Client: What is the target?

Consultant: It is an ABC transporter permease from Vibrio parahaemolyticus, possibly just one domain of it. The site is mostly helical, with some strand and loop residues alongside.

Client: Here is the target sequence: MACLTWVPLLLAGSIWWIFSAGIAQNLPIGVVDLSHSQLSRQLVRDLDATSTLAVTRHYQNVAQAQDDLVTSDMYAYVVIPYQFDKAIYRGEQPRVTTFYNSQYILVGRLINSAVVQVQGTLNAKIDVVKTLASGDQTT

And the starting antibody Fv: VH: EVQLVESGGGLVQPGGSLRLSCAASGFTFSDYDIHWVRQAPGKGLEWVAYIDPKLGFTYYADSVKGRFTISADTSKNTAYLQMNSLRAEDTAVYYCARDGSTYYSIHYGLDYWGQGTLVTVSS VL: DIQMTQSPSSLSASVGDRVTITCRASQSIYILLAWYQQKPGKAPKLLIYSASTLQSGVPSRFSGSRSGTDFTLTISSLQPEDFATYYCQQSAIYPLTFGQGTKVEIK

The two are predicted to dock like this:
């Protein structure tokens, strides 16, 4: 009788404890933005706004990011390619690449999965923008 | 209620330094990129730099790269433009402006501007 | 960098006239163009963003349109308070760049 009463409470408490502990939350990433566009800035905001990722570092080029990855305790960095904005507006699928240290391969795979999800959400937002940009069309 | 107020302008000699401030109110400062745009007397608008106060991303126009540094203090809701190695061609009214884009709104315009602060670089 | 070529550099018109200002981008910026109005001694004011979307509080006589890399600001019936300098600005790629400006004067 007592175990039927407290078992659901312990399960709820355990889920709360796991959720509160922040497992797979705010994983720090670096960003290299080679596009330098309003759309690449939107991607960065979308990455930082997830519960999974936190954008904590930014670099001028890939070499700086790679040096930091090798010499420091950094999990991963994301590279937004040249002309990312033009590729998205042209309906192309630009490759946003995640680089991670092999010491953190499981965390790196989690980060890459989150980046792919964010890019998918951004593509959907841009599809809406494309609809509005067709001129007189309203939604 | 959105307000941007620039300060720190004045007269400075060539090669000198000056720091401009942009005090923001009426919005969540860390959610918006802050831009500096300048206008030389009798001339058009020239974009100078931006900062993301939350993430620290910055970009500079080539004319000021290496000489100007943009920064932000989210605890004071204030952006700064540190101008070093000033030249006569840097003489202008300096405006700060808010980028209207947010996480949920694709706006892509500078929707609120301060009144401007004059910087004069003269011997 | 993207150059924005704005024309004309000035124009004179009477109250009630239809005024058209054009802006050409040196490469594709899609719809990412804004229009600003600036009166002497004042900061610029955003009129239109995303090529054709009217900013809140801007009169409906202002409109924007796009054809490829050519953008147009139209004032359907010029009013005395529209006497100002107008700028286009590309908002696609940093560094952001402005057109040279168009001064609208009343005859």
């Amino acid at each position: 009788m007592a175990c039927l009463t407290w078992v659901p409470l312990l399960l709820a408490g355990s889920i709360w404890w796991i959720f509160s502990a922040g497992i797979a939350q705010n994983l720090p990433i670096g960003v290299v933005d080679l596009s330098h566009s309003q759309l690449s800035r939107q991607l960065v905001r979308d990455l930082d706004a997830t519960s999974t990722l936190a954008v904590t570092r930014h670099y001028q080029n890939v070499a700086q990011a790679q040096d930091d990855l090798v010499t420091s305790d950094m999990y991963a960095y994301v590279v937004i390619p040249y002309q990312f904005d033009k590729a998205i507006y042209r309906g192309e699928q630009p490759r946003v690449t995640t680089f991670y240290n092999s010491q953190y391969i499981l965390v790196g795979r989690l980060i890459n999965s989150a980046v792919v999800q964010v890019q998918g959400t951004l593509n959907a937002k841009i599809d809406v923008v494309k609809t509005l940009a067709s001129g007189d069309q309203t939604t | 209620e959105v307000q941007l107020v620039e300060s720190g302008g004045g007269l400075v000699q060539p090669g000198g330094s000056l720091r401009l401030s942009c005090a923001a109110s009426g919005f969540t400062f860390s959610d918006y990129d802050i831009h500096w745009v300048r206008q030389a007397p009798g001339k058009g608008l020239e974009w100078v730099a931006y900062i993301d106060p939350k993430l620290g991303f910055t970009y500079y126009a080539d004319s000021v790269k290496g000489r100007f540094t943009i920064s932000a203090d989210t605890s004071k809701n204030t952006a700064y433009l540190q101008m070093n190695s000033l030249r006569a061609e840097d003489t202008a009214v300096y405006y700060c402006a808010r980028d209207g884009s947010t996480y949920y709104s694709i706006h892509y315009g500078l929707d609120y501007w301060g009144q401007g602060t004059l910087v004069t670089v003269s011997s | 960098d993207i150059q924005m070529t704005q024309s004309p550099s000035s124009l004179s018109a009477s109250v009630g006239d239809r005024v058209t200002i054009t802006c050409r981008a040196s490469q594709s910026i899609y719809i990412l163009l804004a229009w600003y109005q600036q009166k002497p001694g004042k900061a610029p004011k955003l009129l239109i963003y995303s090529a054709s979307t009217l900013q809140s509080g801007v009169p409906s006589r202002f409109s924007g349109s796009r054809s490829g890399t050519d953008f147009t600001l139209t004032i359907s019936s010029l009013q005395p308070e529209d006497f100002a300098t107008y700028y286009c600005q590309q908002s696609a790629i940093y560094p952001l760049t402005f057109g040279q400006g168009t001064k609208v004067e009343i005859k």

Consultant: I'll call the heavy chain HC and the light chain LC, numbering each sequentially. All structures and outcomes here are a model's predictions, plausible but unverified by measurement.

Client: What does LC A92D do?

Consultant: LC Ala92, in CDR-L3, forms a backbone-to-backbone hydrogen bond with the target's Gln38. By the model, the mutant is far less likely to bind than the starting design, and it has no reliable placement on the target. A larger, charged side chain may fit poorly where the backbones come so close.

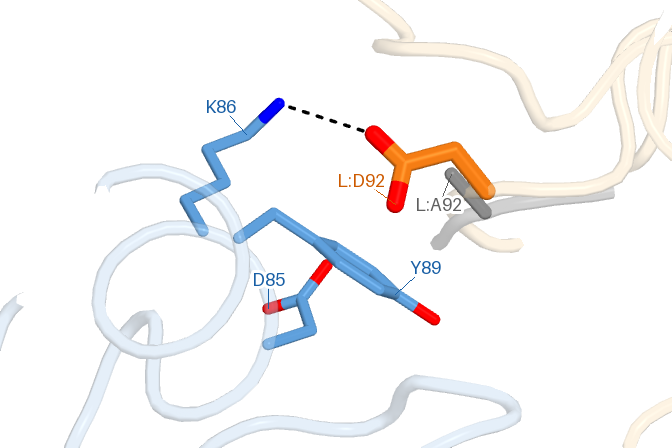
LC A92D near target Asp85, Lys86 and Tyr89, with the old side chain gray, the new one orange and target residues blue. The close-ups each come from a single predicted structure, whose polar contacts are dashed; the text goes by what most predictions agree on, which may be fewer bonds.

Client: And HC H107F?

Consultant: HC His107, in CDR-H3, has no consistent contact with the target. With phenylalanine, predicted binding becomes far more likely, so this is now the running best. Phe107 rests against the target's Leu39, Tyr89 and Val129, and HC Ser101 gains a hydrogen bond to target Gln38. Polar histidine may suit this hydrophobic patch poorly, though this comparison cannot separate the benefit of removing it from that of the new packing.

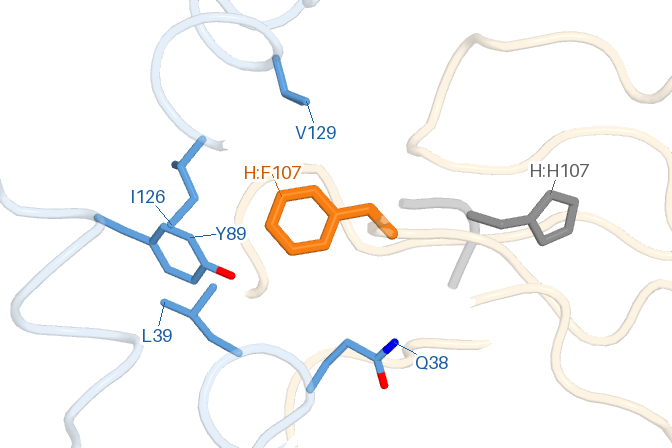
HC H107F with target Gln38, Leu39, Tyr89, Ile126 and Val129.

Client: What about LC I31G?

Consultant: In the running best, LC Ile31 of CDR-L1 leans on the target's Val129. The model rates the mutant less likely to bind. Glycine makes no lasting contact, and both HC Phe107 and LC Leu32 lose target Tyr89. HC Phe107 picks up target Ile126 and LC Tyr30 reaches target Asp85, but these apparently fail to make up for the lost hydrophobic packing.

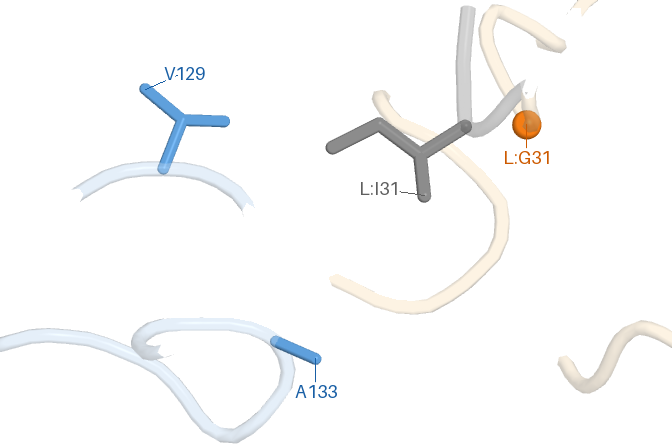
LC I31G with target Val129 and Ala133.

Client: How does HC F107G fare?

Consultant: It removes the ring lying against target Leu39, Tyr89 and Val129. The mutant is about as likely to bind, by the model, and the running best keeps phenylalanine. Gly107 hydrogen-bonds through its backbone to target Gln38. HC Asp52 gains a salt bridge to target Arg45, while HC Thr102 trades its bond to target Gln42 for packing on Arg45, among other shifts. The ring therefore seems dispensable: the earlier gain may owe much to losing histidine, or a flexible loop may compensate.

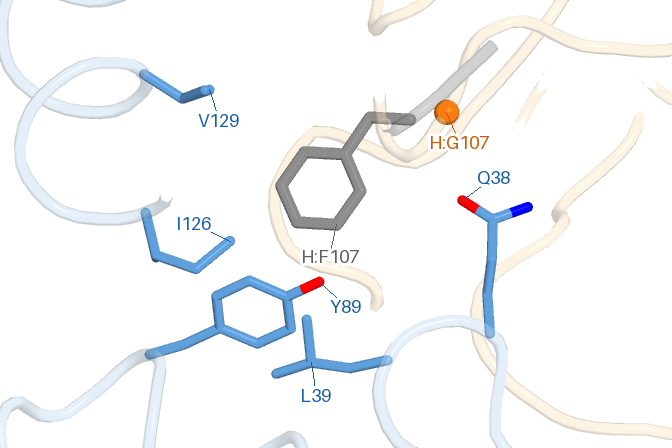
HC F107G with target Gln38, Leu39, Tyr89, Ile126 and Val129.

Client: What happens with HC D33W?

Consultant: HC Asp33, in CDR-H1, forms salt bridges with the target's Arg41 and Arg45. Replacing it leaves the design much less likely to bind in the prediction. Tryptophan lies against both arginines, and nearby backbone groups bond to Arg45, but HC Asp52 also loses its salt bridge to Arg41. I infer that contact alone cannot replace negative charge beside these arginines.

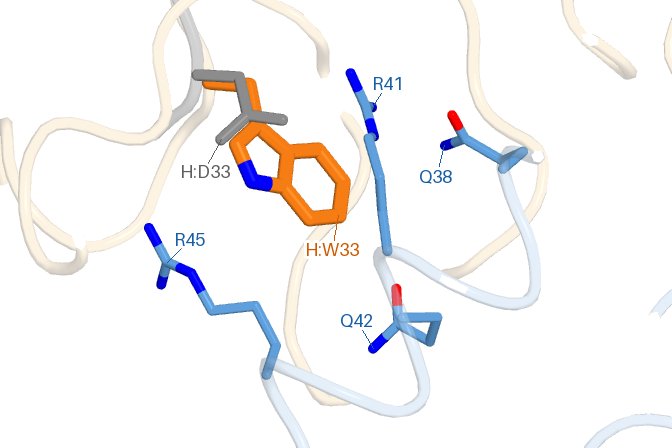
HC D33W with target Gln38, Arg41, Gln42 and Arg45.

Client: And LC L32A?

Consultant: LC Leu32, in CDR-L1, sits against target Gln38 and Tyr89. The modelled likelihood of binding falls with this change. Alanine keeps neither contact, and HC Ile106 comes away from target Lys125, although HC Tyr103 and Phe107 gain contacts with target Gln42 and Gln38, respectively. Leucine probably supplies a nonpolar surface of the right reach, which a methyl group lacks.

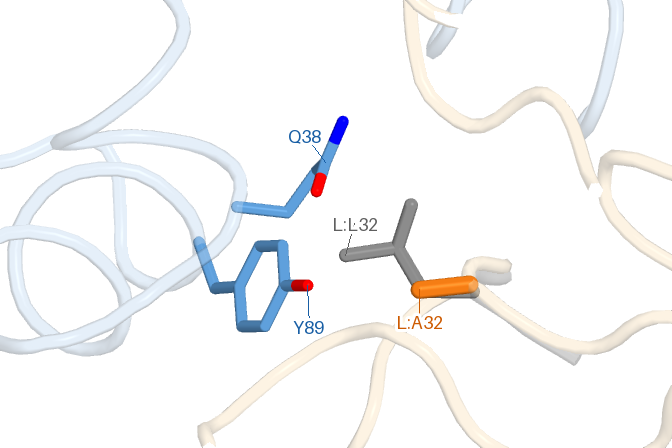
LC L32A with target Gln38 and Tyr89.

Client: What does the model make of LC Y94L?

Consultant: LC Tyr94, in CDR-L3, bonds backbone to backbone with target His36, rests on Ser37 and Arg41, and hydrogen-bonds to Gln38. It judges the mutant far less likely to bind than the running best. Leucine keeps the backbone bond and touches His36, but gives up the other contacts. HC Tyr50 and Asp52 lose their polar links to target Arg41 too, suggesting that the tyrosine ring helps hold that arginine where the HC can reach it.

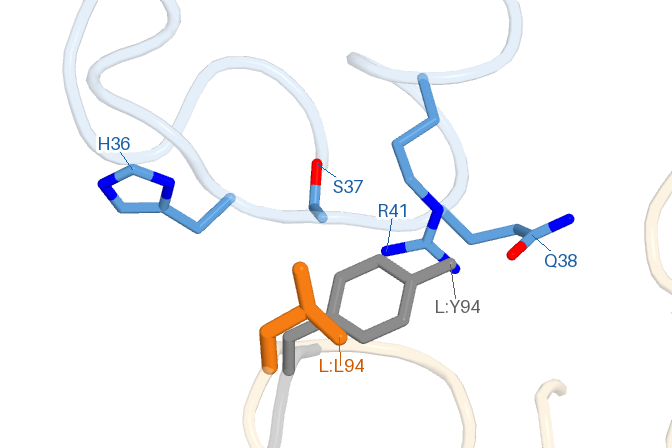
LC Y94L with target His36, Ser37, Gln38 and Arg41.

Client: How about LC Y30A?

Consultant: LC Tyr30, in CDR-L1, packs against the target's Tyr89. With alanine there, the design is less likely to bind, by the model. Ala30 still touches Tyr89, so the contacts do not really explain the drop. Perhaps a ring simply covers more of that aromatic surface.

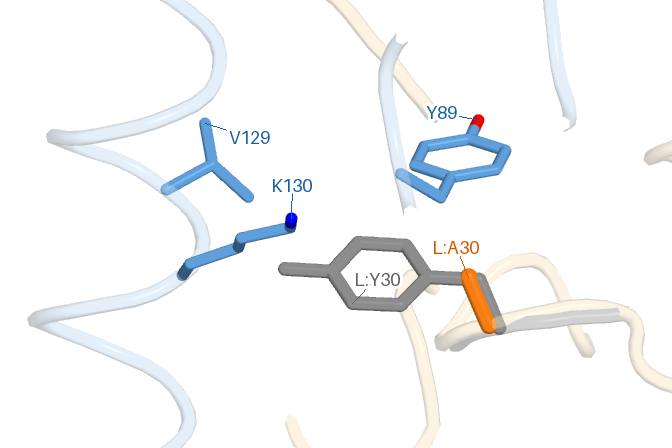
LC Y30A with target Tyr89, Val129 and Lys130.

Client: What is the effect of HC D52R?

Consultant: HC Asp52, in CDR-H2, lies against target Arg41 and forms a salt bridge with it. Reversing the charge makes binding far less likely in the model, which cannot settle on a convincing complex. The probable cause is that a long, positive side chain both breaks the bridge and faces repulsion from target Arg41 and Arg45.

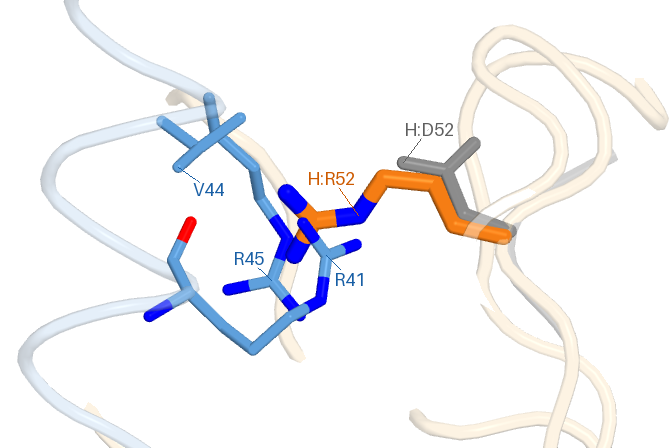
HC D52R, laid onto the earlier design's pose, with target Arg41, Val44 and Arg45.

Client: And LC A92P?

Consultant: This again replaces the alanine whose backbone bonds to that of target Gln38. The prediction is a mutant much less likely to bind. Yet Pro92 keeps the bond, and HC Phe107 adds a contact with target Ile126, so the contacts leave the result unexplained. Taken with aspartate, it suggests that this position has little tolerance for extra bulk, charge or a constrained backbone.

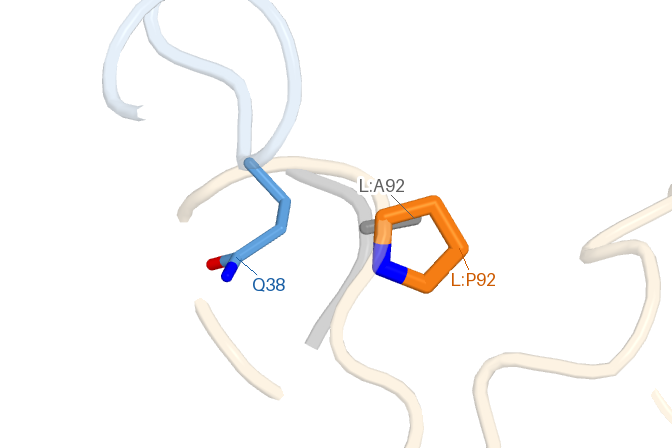
LC A92P with target Gln38.

Client: What about LC L32R?

Consultant: Here arginine takes the place of the leucine resting on target Gln38 and Tyr89. By the model, the chance of binding drops sharply. Arg32 only grazes those residues despite its length. A charged group is probably costly at this spot, which would explain why it fares worse than alanine.

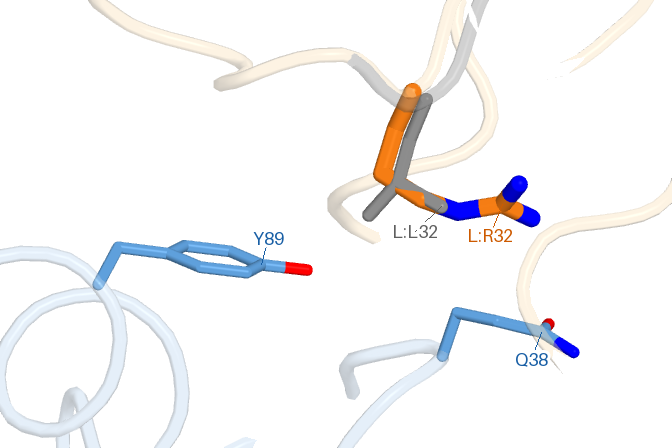
LC L32R with target Gln38 and Tyr89.

Client: And LC L32K?

Consultant: The same leucine, with its contacts to target Gln38 and Tyr89, now becomes lysine. This mutant is also far less likely to bind, and the model finds no dependable arrangement for it. Together, the substitutions suggest that shortening this side chain costs packing, while a long, positive one is more disruptive still.

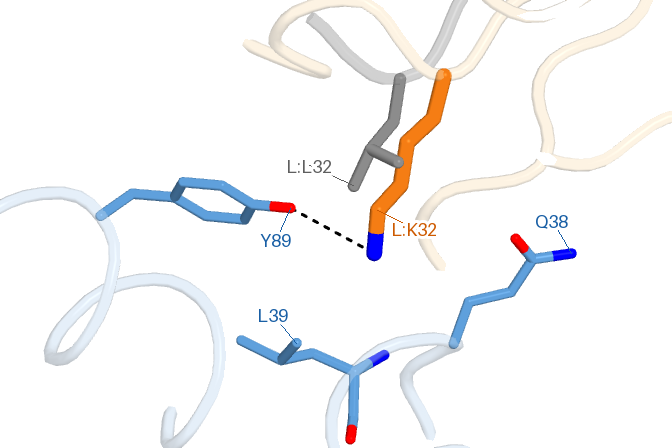
LC L32K with target Gln38, Leu39 and Tyr89.

Client: How does LC S91N come out?

Consultant: LC Ser91, in CDR-L3, only brushes target Gln38. The mutant is more likely to bind, by the model, and becomes the running best, carrying HC H107F with it. Asn91 makes a backbone hydrogen bond with Gln38, while HC Ser101 and LC Tyr94 lose their hydrogen bonds to that residue. The new arrangement may suit the glutamine better, though the contacts alone do not show why the trade pays.

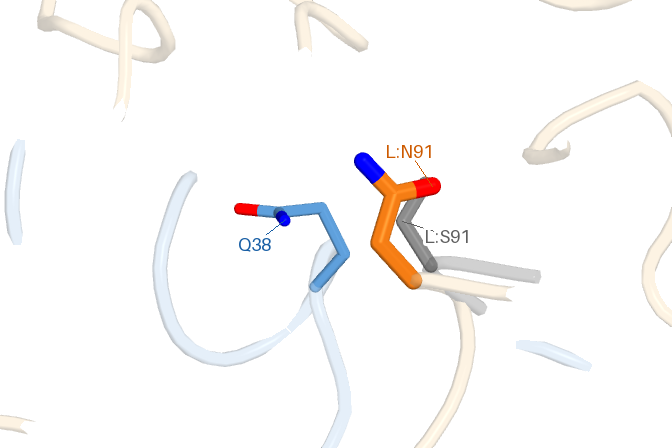
LC S91N with target Gln38.

Client: What does HC T102K do?

Consultant: HC Thr102, in CDR-H3, has a backbone hydrogen bond with target Gln42. Compared with the new running best, the mutant is predicted to be less likely to bind. Lysine lies against target Arg45 instead. HC Tyr103 loses target Asp46 and Ala49, and HC Phe107 loses target Leu39. A positive charge beside the arginine may push the loop out of position.

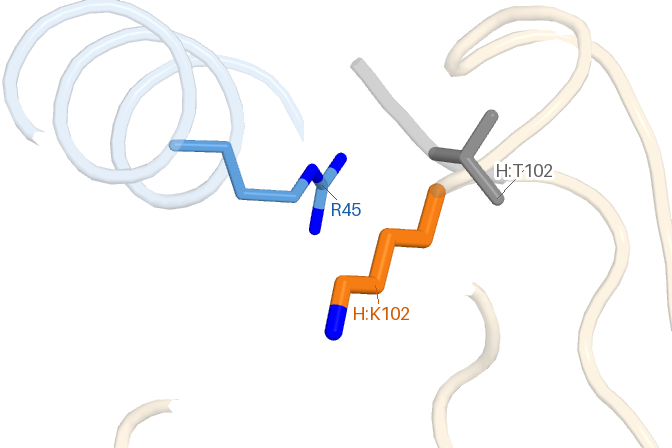
HC T102K with target Arg45.

Client: Which design is best overall?

Consultant: The one with HC H107F and LC S91N. By the model, it is far more likely to bind than the starting design, and its interface is predicted with confidence.

Its sequence is: VH: EVQLVESGGGLVQPGGSLRLSCAASGFTFSDYDIHWVRQAPGKGLEWVAYIDPKLGFTYYADSVKGRFTISADTSKNTAYLQMNSLRAEDTAVYYCARDGSTYYSIFYGLDYWGQGTLVTVSS VL: DIQMTQSPSSLSASVGDRVTITCRASQSIYILLAWYQQKPGKAPKLLIYSASTLQSGVPSRFSGSRSGTDFTLTISSLQPEDFATYYCQQNAIYPLTFGQGTKVEIK

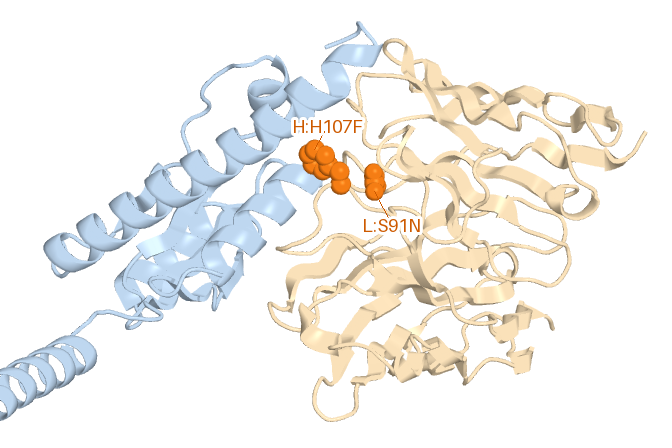
The whole final complex, with the target pale blue, the binder pale orange and the changed side chains as orange spheres.

Client: So what does this target want from a binder?

Consultant: The predictions favor aspartates at HC 33 and 52, facing the target's Arg41 and Arg45, with tyrosine at LC 94 resting on Arg41. Around target Gln38, they favor asparagine at LC 91 and a small alanine at LC 92. Target Tyr89 and Val129 suit aromatic or hydrophobic partners: LC Tyr30, Ile31 and Leu32. At HC 107, phenylalanine and glycine both do better than histidine.

The predictions argue against positive charge at HC 52, HC 102 or LC 32, tryptophan at HC 33, leucine at LC 94, aspartate or proline at LC 92, and trimming the side chains at LC 30 to 32.